# Mutating a helical minibinder against a DUF86 domain-containing protein

The binder covered a largely helical surface of its target, a DUF86 domain-containing protein. Small alanines and glycines lay in the middle of this surface, with larger nonpolar side chains, charged groups and loops around them. The 67-residue minibinder made most of its contacts through its first helix.

Target sequence: MYNDEDDFKSQDEIQKMPLYQKGWEIMILSKKIAEIIPRDEELIGSYAHYLTVDSGLICAKIAGAEAGDLYDLRMENAAIIRKAARDLLTYTSALKAFGFSEPEYLDLLRNAIEEFRILFAKWVAGFDQWNYIIDRWGLFNPPGINYDDKNDI

Starting binder: MRSLEDFDDEDDELFEEFSEAFHEYDKAQNRLLYHRRLGDDEGLPEFEEKFEEAAERFLEAWEELFR

The two are predicted to dock like this:
């Protein structure tokens, strides 16, 4: 009987990916920053939540992108990861402006995100453009394939 | 997930569960989307059930972490 799990990276293989390891570092740094944020301040307290969700999303979506290897599904996961990473940068700027007590943690997080970006670009460049079904929304098709082409075989 | 060994106390335990549930939710979601795109109608009930289970676990983990 066909075992769907054998066609995709194991969790061990995902955990060895340099991209995933950097994403994990981002998640741990974000957790530490969130723990320091004063909870009794209305505006700044919300950033603890944002940091936790967006940094957790990065690791989870790398695993998700490896669980469905169609080109447009991988690209969609990658786009969401990119948004989360850029939003984390915005949060570090906001926290600095609000006087966050441990600015060295913000610098560490920003540096980790820059390293992540470099690994991310390599990861996306490796997506198999020819393992696709036509994206009828028109965002993520291989060169020469249009959203309204008649065949996706 | 052995890399979660970095979490050392009860608050870290809630974070560990949140992260694990998020991973399973995202993997289950993408596996379901994959099989929908392939037109695997016979397989869909299995993947839908797995996604529903992962979503329930993630909702619980979210509620516990952000109480």
């Amino acid at each position: 009987m066909y075992n769907d799990e054998d066609d995709f990276k194991s969790q061990d293989e995902i955990q060895k990916m340099p991209l995933y390891q950097k994403g994990w570092e981002i998640m741990i740094l974000s957790k530490k920053i969130a723990e320091i944020i004063p909870r009794d301040e209305e505006l700044i307290g919300s950033y603890a939540h944002y940091l936790t969700v967006d940094s957790g999303l990065i690791c989870a979506k790398i695993a998700g992108a490896e669980a469905g290897d169609l080109y447009d599904l991988r690209m969609e996961n990658a786009a969401i990861i990119r948004k989360a990473a850029r939003d984390l940068l915005t949060y570090t700027s906001a926290l600095k402006a609000f006087g966050f007590s441990e600015p060295e943690y913000l610098d560490l997080l920003r540096n980790a995100i820059e390293e992540f970006r470099i690994l991310f670009a390599k990861w996306v460049a490796g997506f198999d453009q020819w393992n696709y079904i036509i994206d009828r929304w028109g965002l993520f098709n291989p060169p020469g394939i249009n959203y309204d082409d008649k065949n996706d075989i | 997930m052995r890399s979660l060994e970095d979490f050392d106390d009860e608050d870290d335990e809630l974070f560990e569960e949140f992260s694990e549930a998020f991973h399973e939710y995202d993997k289950a979601q993408n596996r379901l989307l994959y099989h929908r795109r392939l037109g695997d109608d016979e397989g869909l009930p299995e993947f839908e059930e797995k996604f529903e289970e992962a979503a329930e676990r993630f909702l619980e983990a979210w509620e516990e972490l952000f109480r």

All structures and binding effects described here were computed, and however reasonable they seem, none was measured. Each round mutated the working design, the best binder up to that point, and was compared with it.

## Round 1: Phe15Lys/Phe18Asp

Phe15Lys/Phe18Asp was expected to be a much weaker binder and could not be placed reliably on the target. In the first helix, Phe15 had rested against target Met27, Lys31 and Thr52, and Phe18 against Thr52. Charged side chains probably suited this nonpolar packing poorly.

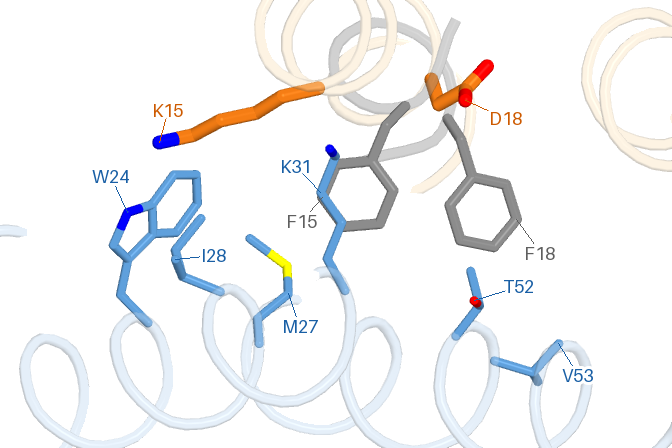
Phe15Lys/Phe18Asp is overlaid on the earlier pose near target Met27, Lys31 and Thr52, with old side chains gray, new ones orange and target residues blue. In every panel, a dashed line is a polar contact in that particular model; the text counts only contacts that most of the models share.

## Round 2: His35Arg

With His35Arg, the design was expected to be a far weaker binder. His35 had hydrogen-bonded to target Asp4, and the variant's position was uncertain. Arginine could in principle pair with aspartate, so the contacts left the result unexplained.

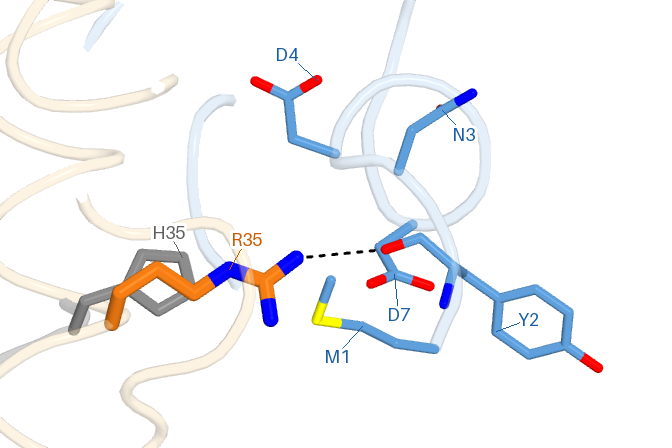
His35Arg is shown near target Tyr2, Asp4 and Asp7.

## Round 3: Ser19Pro

Ser19Pro also gave a design expected to be a much weaker binder, with no dependable binding geometry. Ser19 had touched target Met27 from within the first helix. Proline lacks a backbone amide hydrogen and may have distorted that helix.

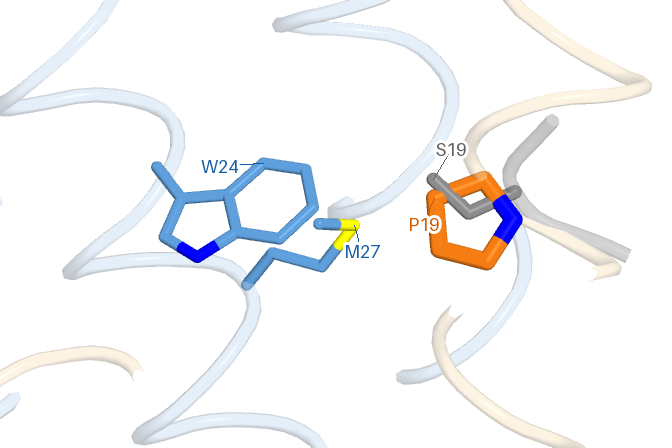
Ser19Pro is shown beside target Trp24 and Met27.

## Round 4: Tyr34Thr

A far weaker binder was expected from Tyr34Thr. The tyrosine had spanned target Phe8, Gly68 and Leu70, whereas threonine reached only Leu70. The short side chain probably left too much of this patch uncovered.

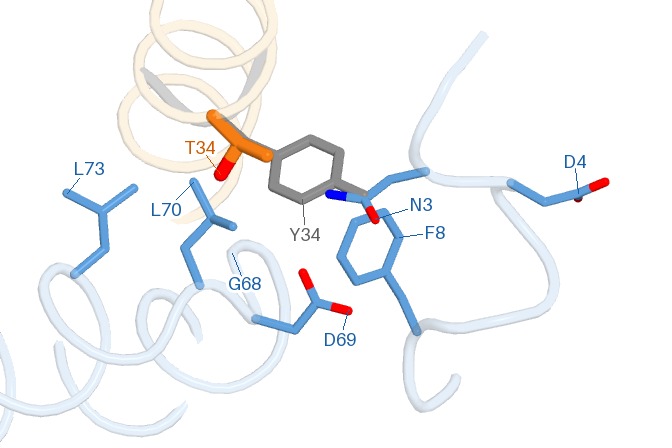
Tyr34Thr is shown with target Phe8, Gly68 and Leu70.

## Round 5: Arg2Ser/Asp26Leu

The Arg2Ser/Asp26Leu variant was expected to be a much weaker binder, and its placement was unresolved. Arg2, in a loop, had made no lasting contact. Asp26 had lain against target Ala60 and formed a salt bridge with Lys61. Leucine's nonpolar bulk may have fitted badly there, although neither mutation was tried alone.

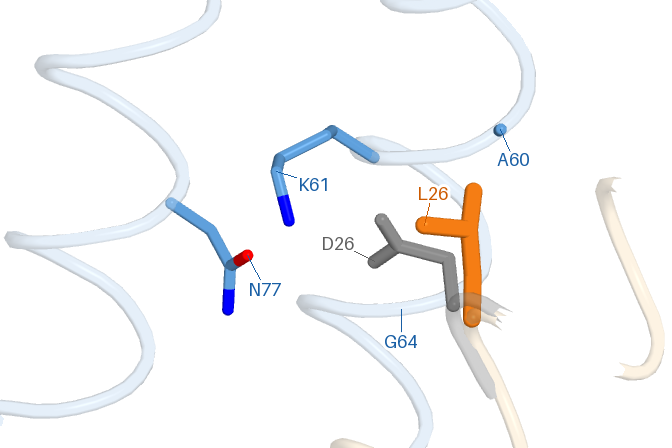
Asp26Leu is overlaid on the earlier pose beside target Ala60 and Lys61.

## Round 6: Phe15Ile/Gln29Met

Phe15Ile/Gln29Met was likewise expected to be a far weaker binder. Isoleucine kept the contact with target Lys31 but lost Met27 and Thr52, while binder residue 29 only grazed target Lys61 before and after. The reduced packing at position 15 was the likelier cause.

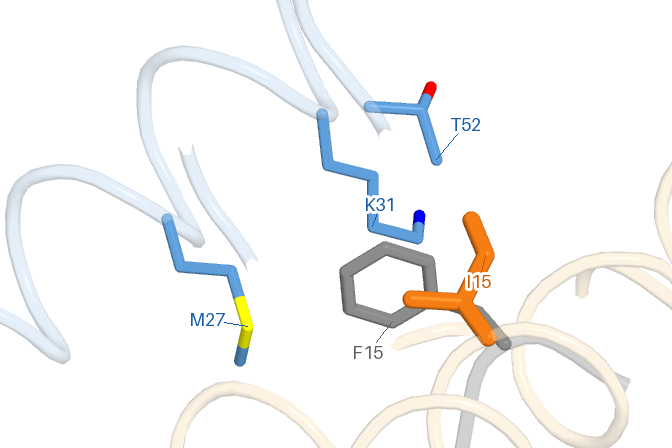
Phe15Ile is shown with target Met27, Lys31 and Thr52.

## Round 7: Phe7Met

Phe7Met yielded what was expected to be a weaker binder. Neither side chain at this first-helix position touched the target consistently, so the contacts offered no explanation.

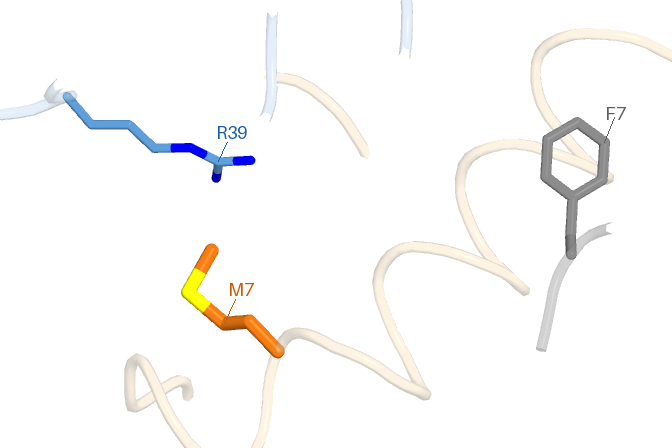
Phe7Met is shown near target Arg39, with the old binder overlaid on the new pose.

## Round 8: Phe22Ser/His23Trp

For Phe22Ser/His23Trp, the expectation was a much weaker binder. Phe22 had covered target Gly56, Leu57 and Ala60, but serine merely brushed Ala60. His23 had hydrogen-bonded to target Tyr20 and touched Cys59 and Ala60; tryptophan instead lay against Gln11, Ile14, Tyr20 and Ala63. Binder Lys27 also lost target Ala63. Removing one ring, adding a larger one, or both could have been responsible.

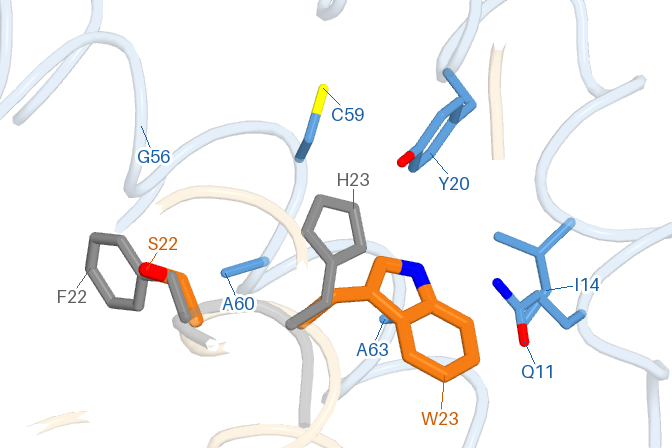
Phe22Ser/His23Trp is shown with target Gln11, Tyr20, Gly56, Ala60 and Ala63.

## Round 9: Phe15Trp

Phe15Trp was expected to be a far weaker binder. Tryptophan retained target Met27 and Lys31 and gained Trp24 and Ile28, but lost Thr52. Since isoleucine had also lost Thr52, this site appeared to favor phenylalanine's particular shape over sheer size.

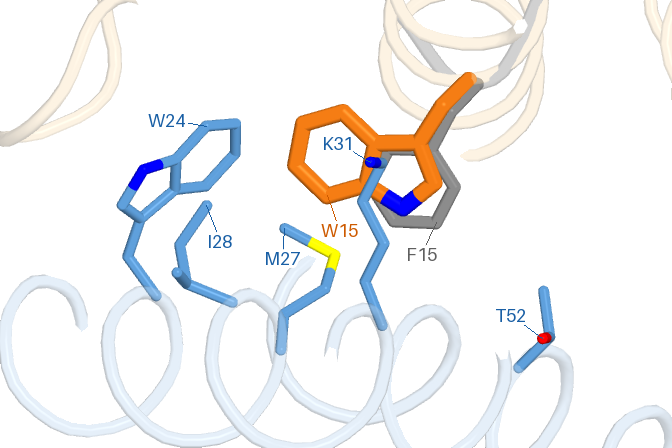
Phe15Trp is shown with target Trp24, Met27, Ile28, Lys31 and Thr52.

## Round 10: Phe22Met/Arg31Ile

Pairing the mutations Phe22Met/Arg31Ile produced a design expected to be a much weaker binder, with no trustworthy model of the complex. The ring over target Gly56, Leu57 and Ala60 was gone. So was Arg31, which had formed salt bridges with target Asp4 and Glu5, touched Phe8 and hydrogen-bonded to the Ala67 backbone. Either loss could have mattered.

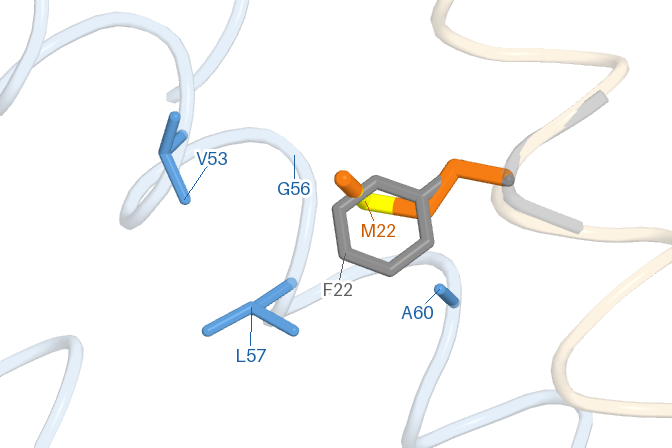
Phe22Met is shown near target Val53, Gly56, Leu57 and Ala60.

## Round 11: His23Met

His23Met was expected to be a stronger binder and became the working design. Methionine gave up the hydrogen bond to target Tyr20 and settled against Gln11 and Ala63. Binder Asp26 and Asn30 also gained contacts with target Gly64 and Ala67, respectively. A flexible nonpolar side chain may have let the helix sit more snugly on these small residues.

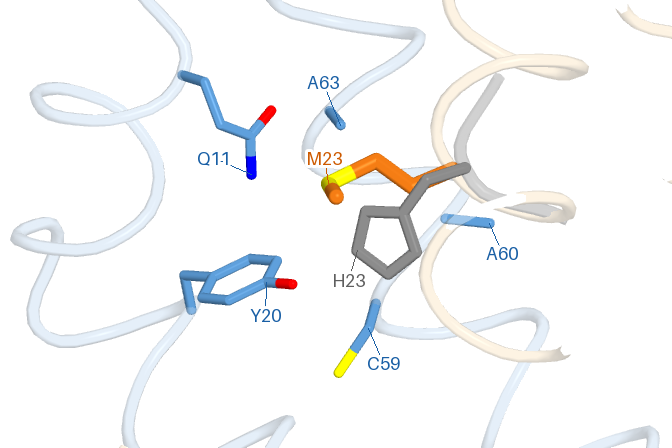
His23Met is shown with target Gln11, Tyr20 and Ala63.

## Round 12: Phe22Trp/Leu38Arg

Adding Phe22Trp/Leu38Arg gave a design expected to be a stronger binder, and both mutations were carried forward. Tryptophan kept target Gly56, Leu57 and Ala60 and extended to Val53, while binder residue 38 still only skimmed target Ile133. Binder Asn30 gained a hydrogen bond to the target Gly64 backbone, and binder Arg31 exchanged target Glu5 for Asp7, although binder Tyr34 lost target Phe8. The broader ring plausibly filled the space over Gly56, but its effect was not isolated.

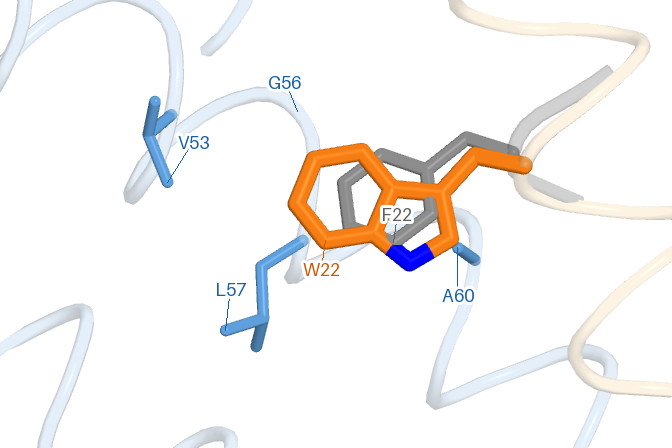
Phe22Trp is shown with target Val53, Gly56, Leu57 and Ala60.

## Round 13: Asp12Tyr/Lys27Asp

A much weaker binder was expected after Asp12Tyr/Lys27Asp. Tyr12 touched target Ile28 but forfeited the salt bridge to Lys31. Lys27 had lain along target Ala63 and Ala67, which the shorter aspartate scarcely reached, and binder Asn30 lost its hydrogen bond to target Gly64. A new salt bridge from binder Arg38 to target Asp69 apparently did not compensate.

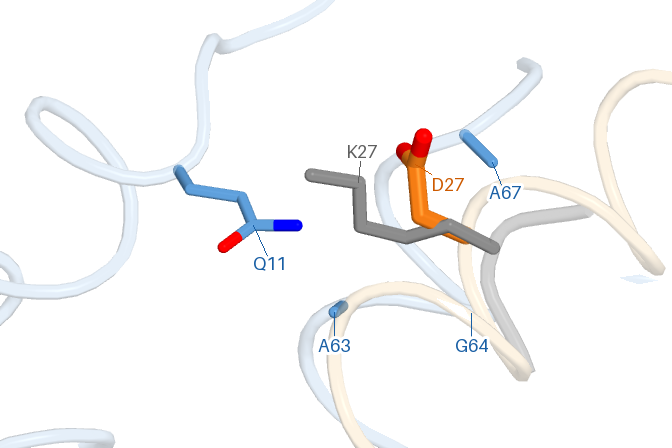
Lys27Asp is shown with target Ala63, Gly64 and Ala67.

## Round 14: Ser19Ile/Asp26Ser

Ser19Ile/Asp26Ser was expected to be about as strong a binder as the working design and was not kept. Isoleucine touched target Trp24 and Met27, as Ser19 had. Ser26 lost the salt bridge to target Lys61 but hydrogen-bonded to the Ala60 backbone. The bridge thus seemed replaceable by a small polar contact, unless the mutations offset each other.

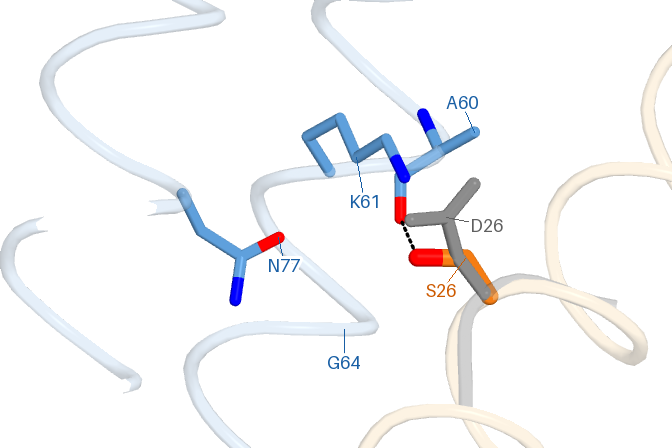
Asp26Ser is shown beside target Ala60 and Lys61.

## Round 15: Asp11Glu/Phe66Lys

With Asp11Glu/Phe66Lys, the design was expected to be a weaker binder. Binder residue 11 remained a negative charge close to target Glu35. On the second helix, Phe66 had covered target His49, Thr52 and Val53, whereas lysine made no persistent contact. That lost packing was the more probable cause.

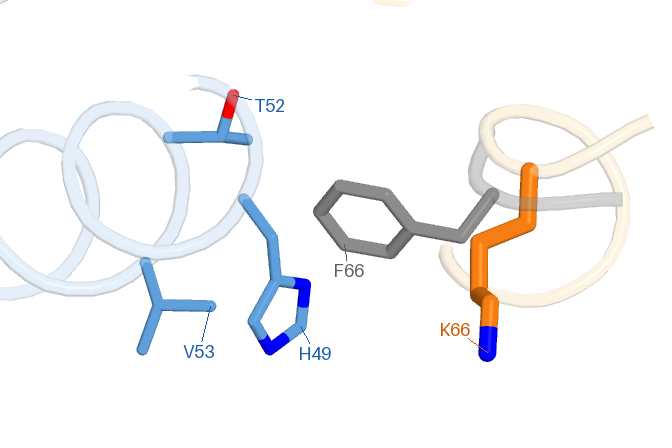
Phe66Lys is shown near target His49, Thr52 and Val53.

## Round 16: Arg31Ile

On its own, Arg31Ile was expected to be a weaker binder. Isoleucine touched target Tyr2 and Ala67 but could not replace the salt bridges to Asp4 and Asp7 or the hydrogen bond to the Ala67 backbone. Binder Asn30 also lost its hydrogen bond to target Gly64. This acidic corner appeared to favor a long, positively charged side chain.

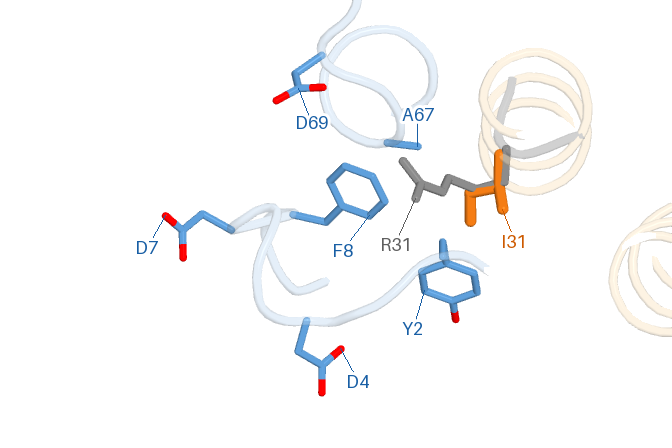
Arg31Ile is shown with target Tyr2, Asp4, Asp7 and Ala67.

## Round 17: Asn30Leu/Arg37His

Asn30Leu/Arg37His was expected to be a far weaker binder. Leucine kept the packing on target Gly64, Ala67 and Gly68 and added Leu73, but lost the hydrogen bonds to Gly64 and Asn77. His37 replaced the salt bridge to target Asp72 with a hydrogen bond and no longer bonded to the Ile133 and Ile134 backbone. Added nonpolar contact evidently did not offset these polar losses, whose separate effects were unknown.

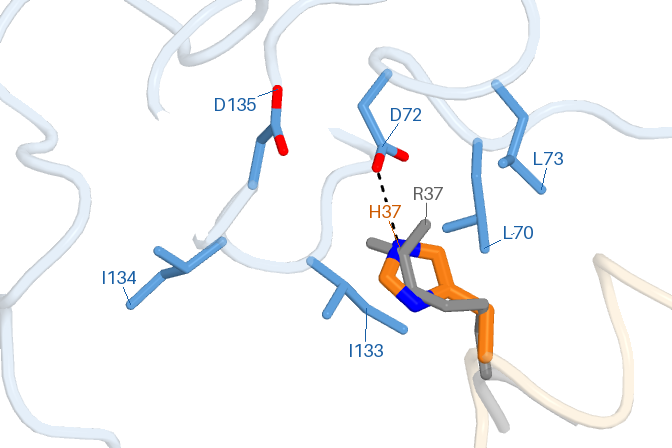
Arg37His is shown with target Leu70, Asp72, Ile133 and Ile134.

## The final design

The best design carried Phe22Trp/His23Met/Leu38Arg. It was expected to be a much stronger binder than the starting design, and its interface was modelled with confidence.

Final binder: MRSLEDFDDEDDELFEEFSEAWMEYDKAQNRLLYHRRRGDDEGLPEFEEKFEEAAERFLEAWEELFR

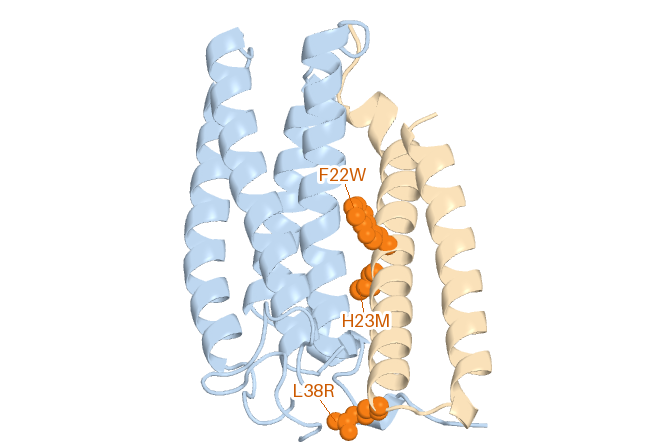
The final complex is shown with the target pale blue, the binder pale orange and the mutated side chains as orange spheres.

## What this target favored

The predictions favored an unbroken first helix with well-fitted nonpolar side chains: Phe15 against target Met27 and Lys31, a broad ring such as Trp22 over target Val53 to Ala60, flexible Met23 beside target Ala63, and Tyr34 on target Leu70. Phe66 appeared to support these from the second helix, on target His49, Thr52 and Val53.

Among the polar contacts, the predictions favored Arg31 facing target Asp4 and Asp7, and His35 beside target Asp4. Paired mutations gave less direct support for Asp12 with target Lys31, Lys27 along target Ala63 and Ala67, Asn30 bonding to target Gly64 and Asn77, and Arg37 with target Asp72 and the Ile133 loop. Binder position 26 seemed to accept a short polar side chain.

The predictions disfavored proline in the first helix, charged or smaller replacements for the interface aromatics, extra bulk at binder position 15, and trading hydrogen bonds or salt bridges for nonpolar contact.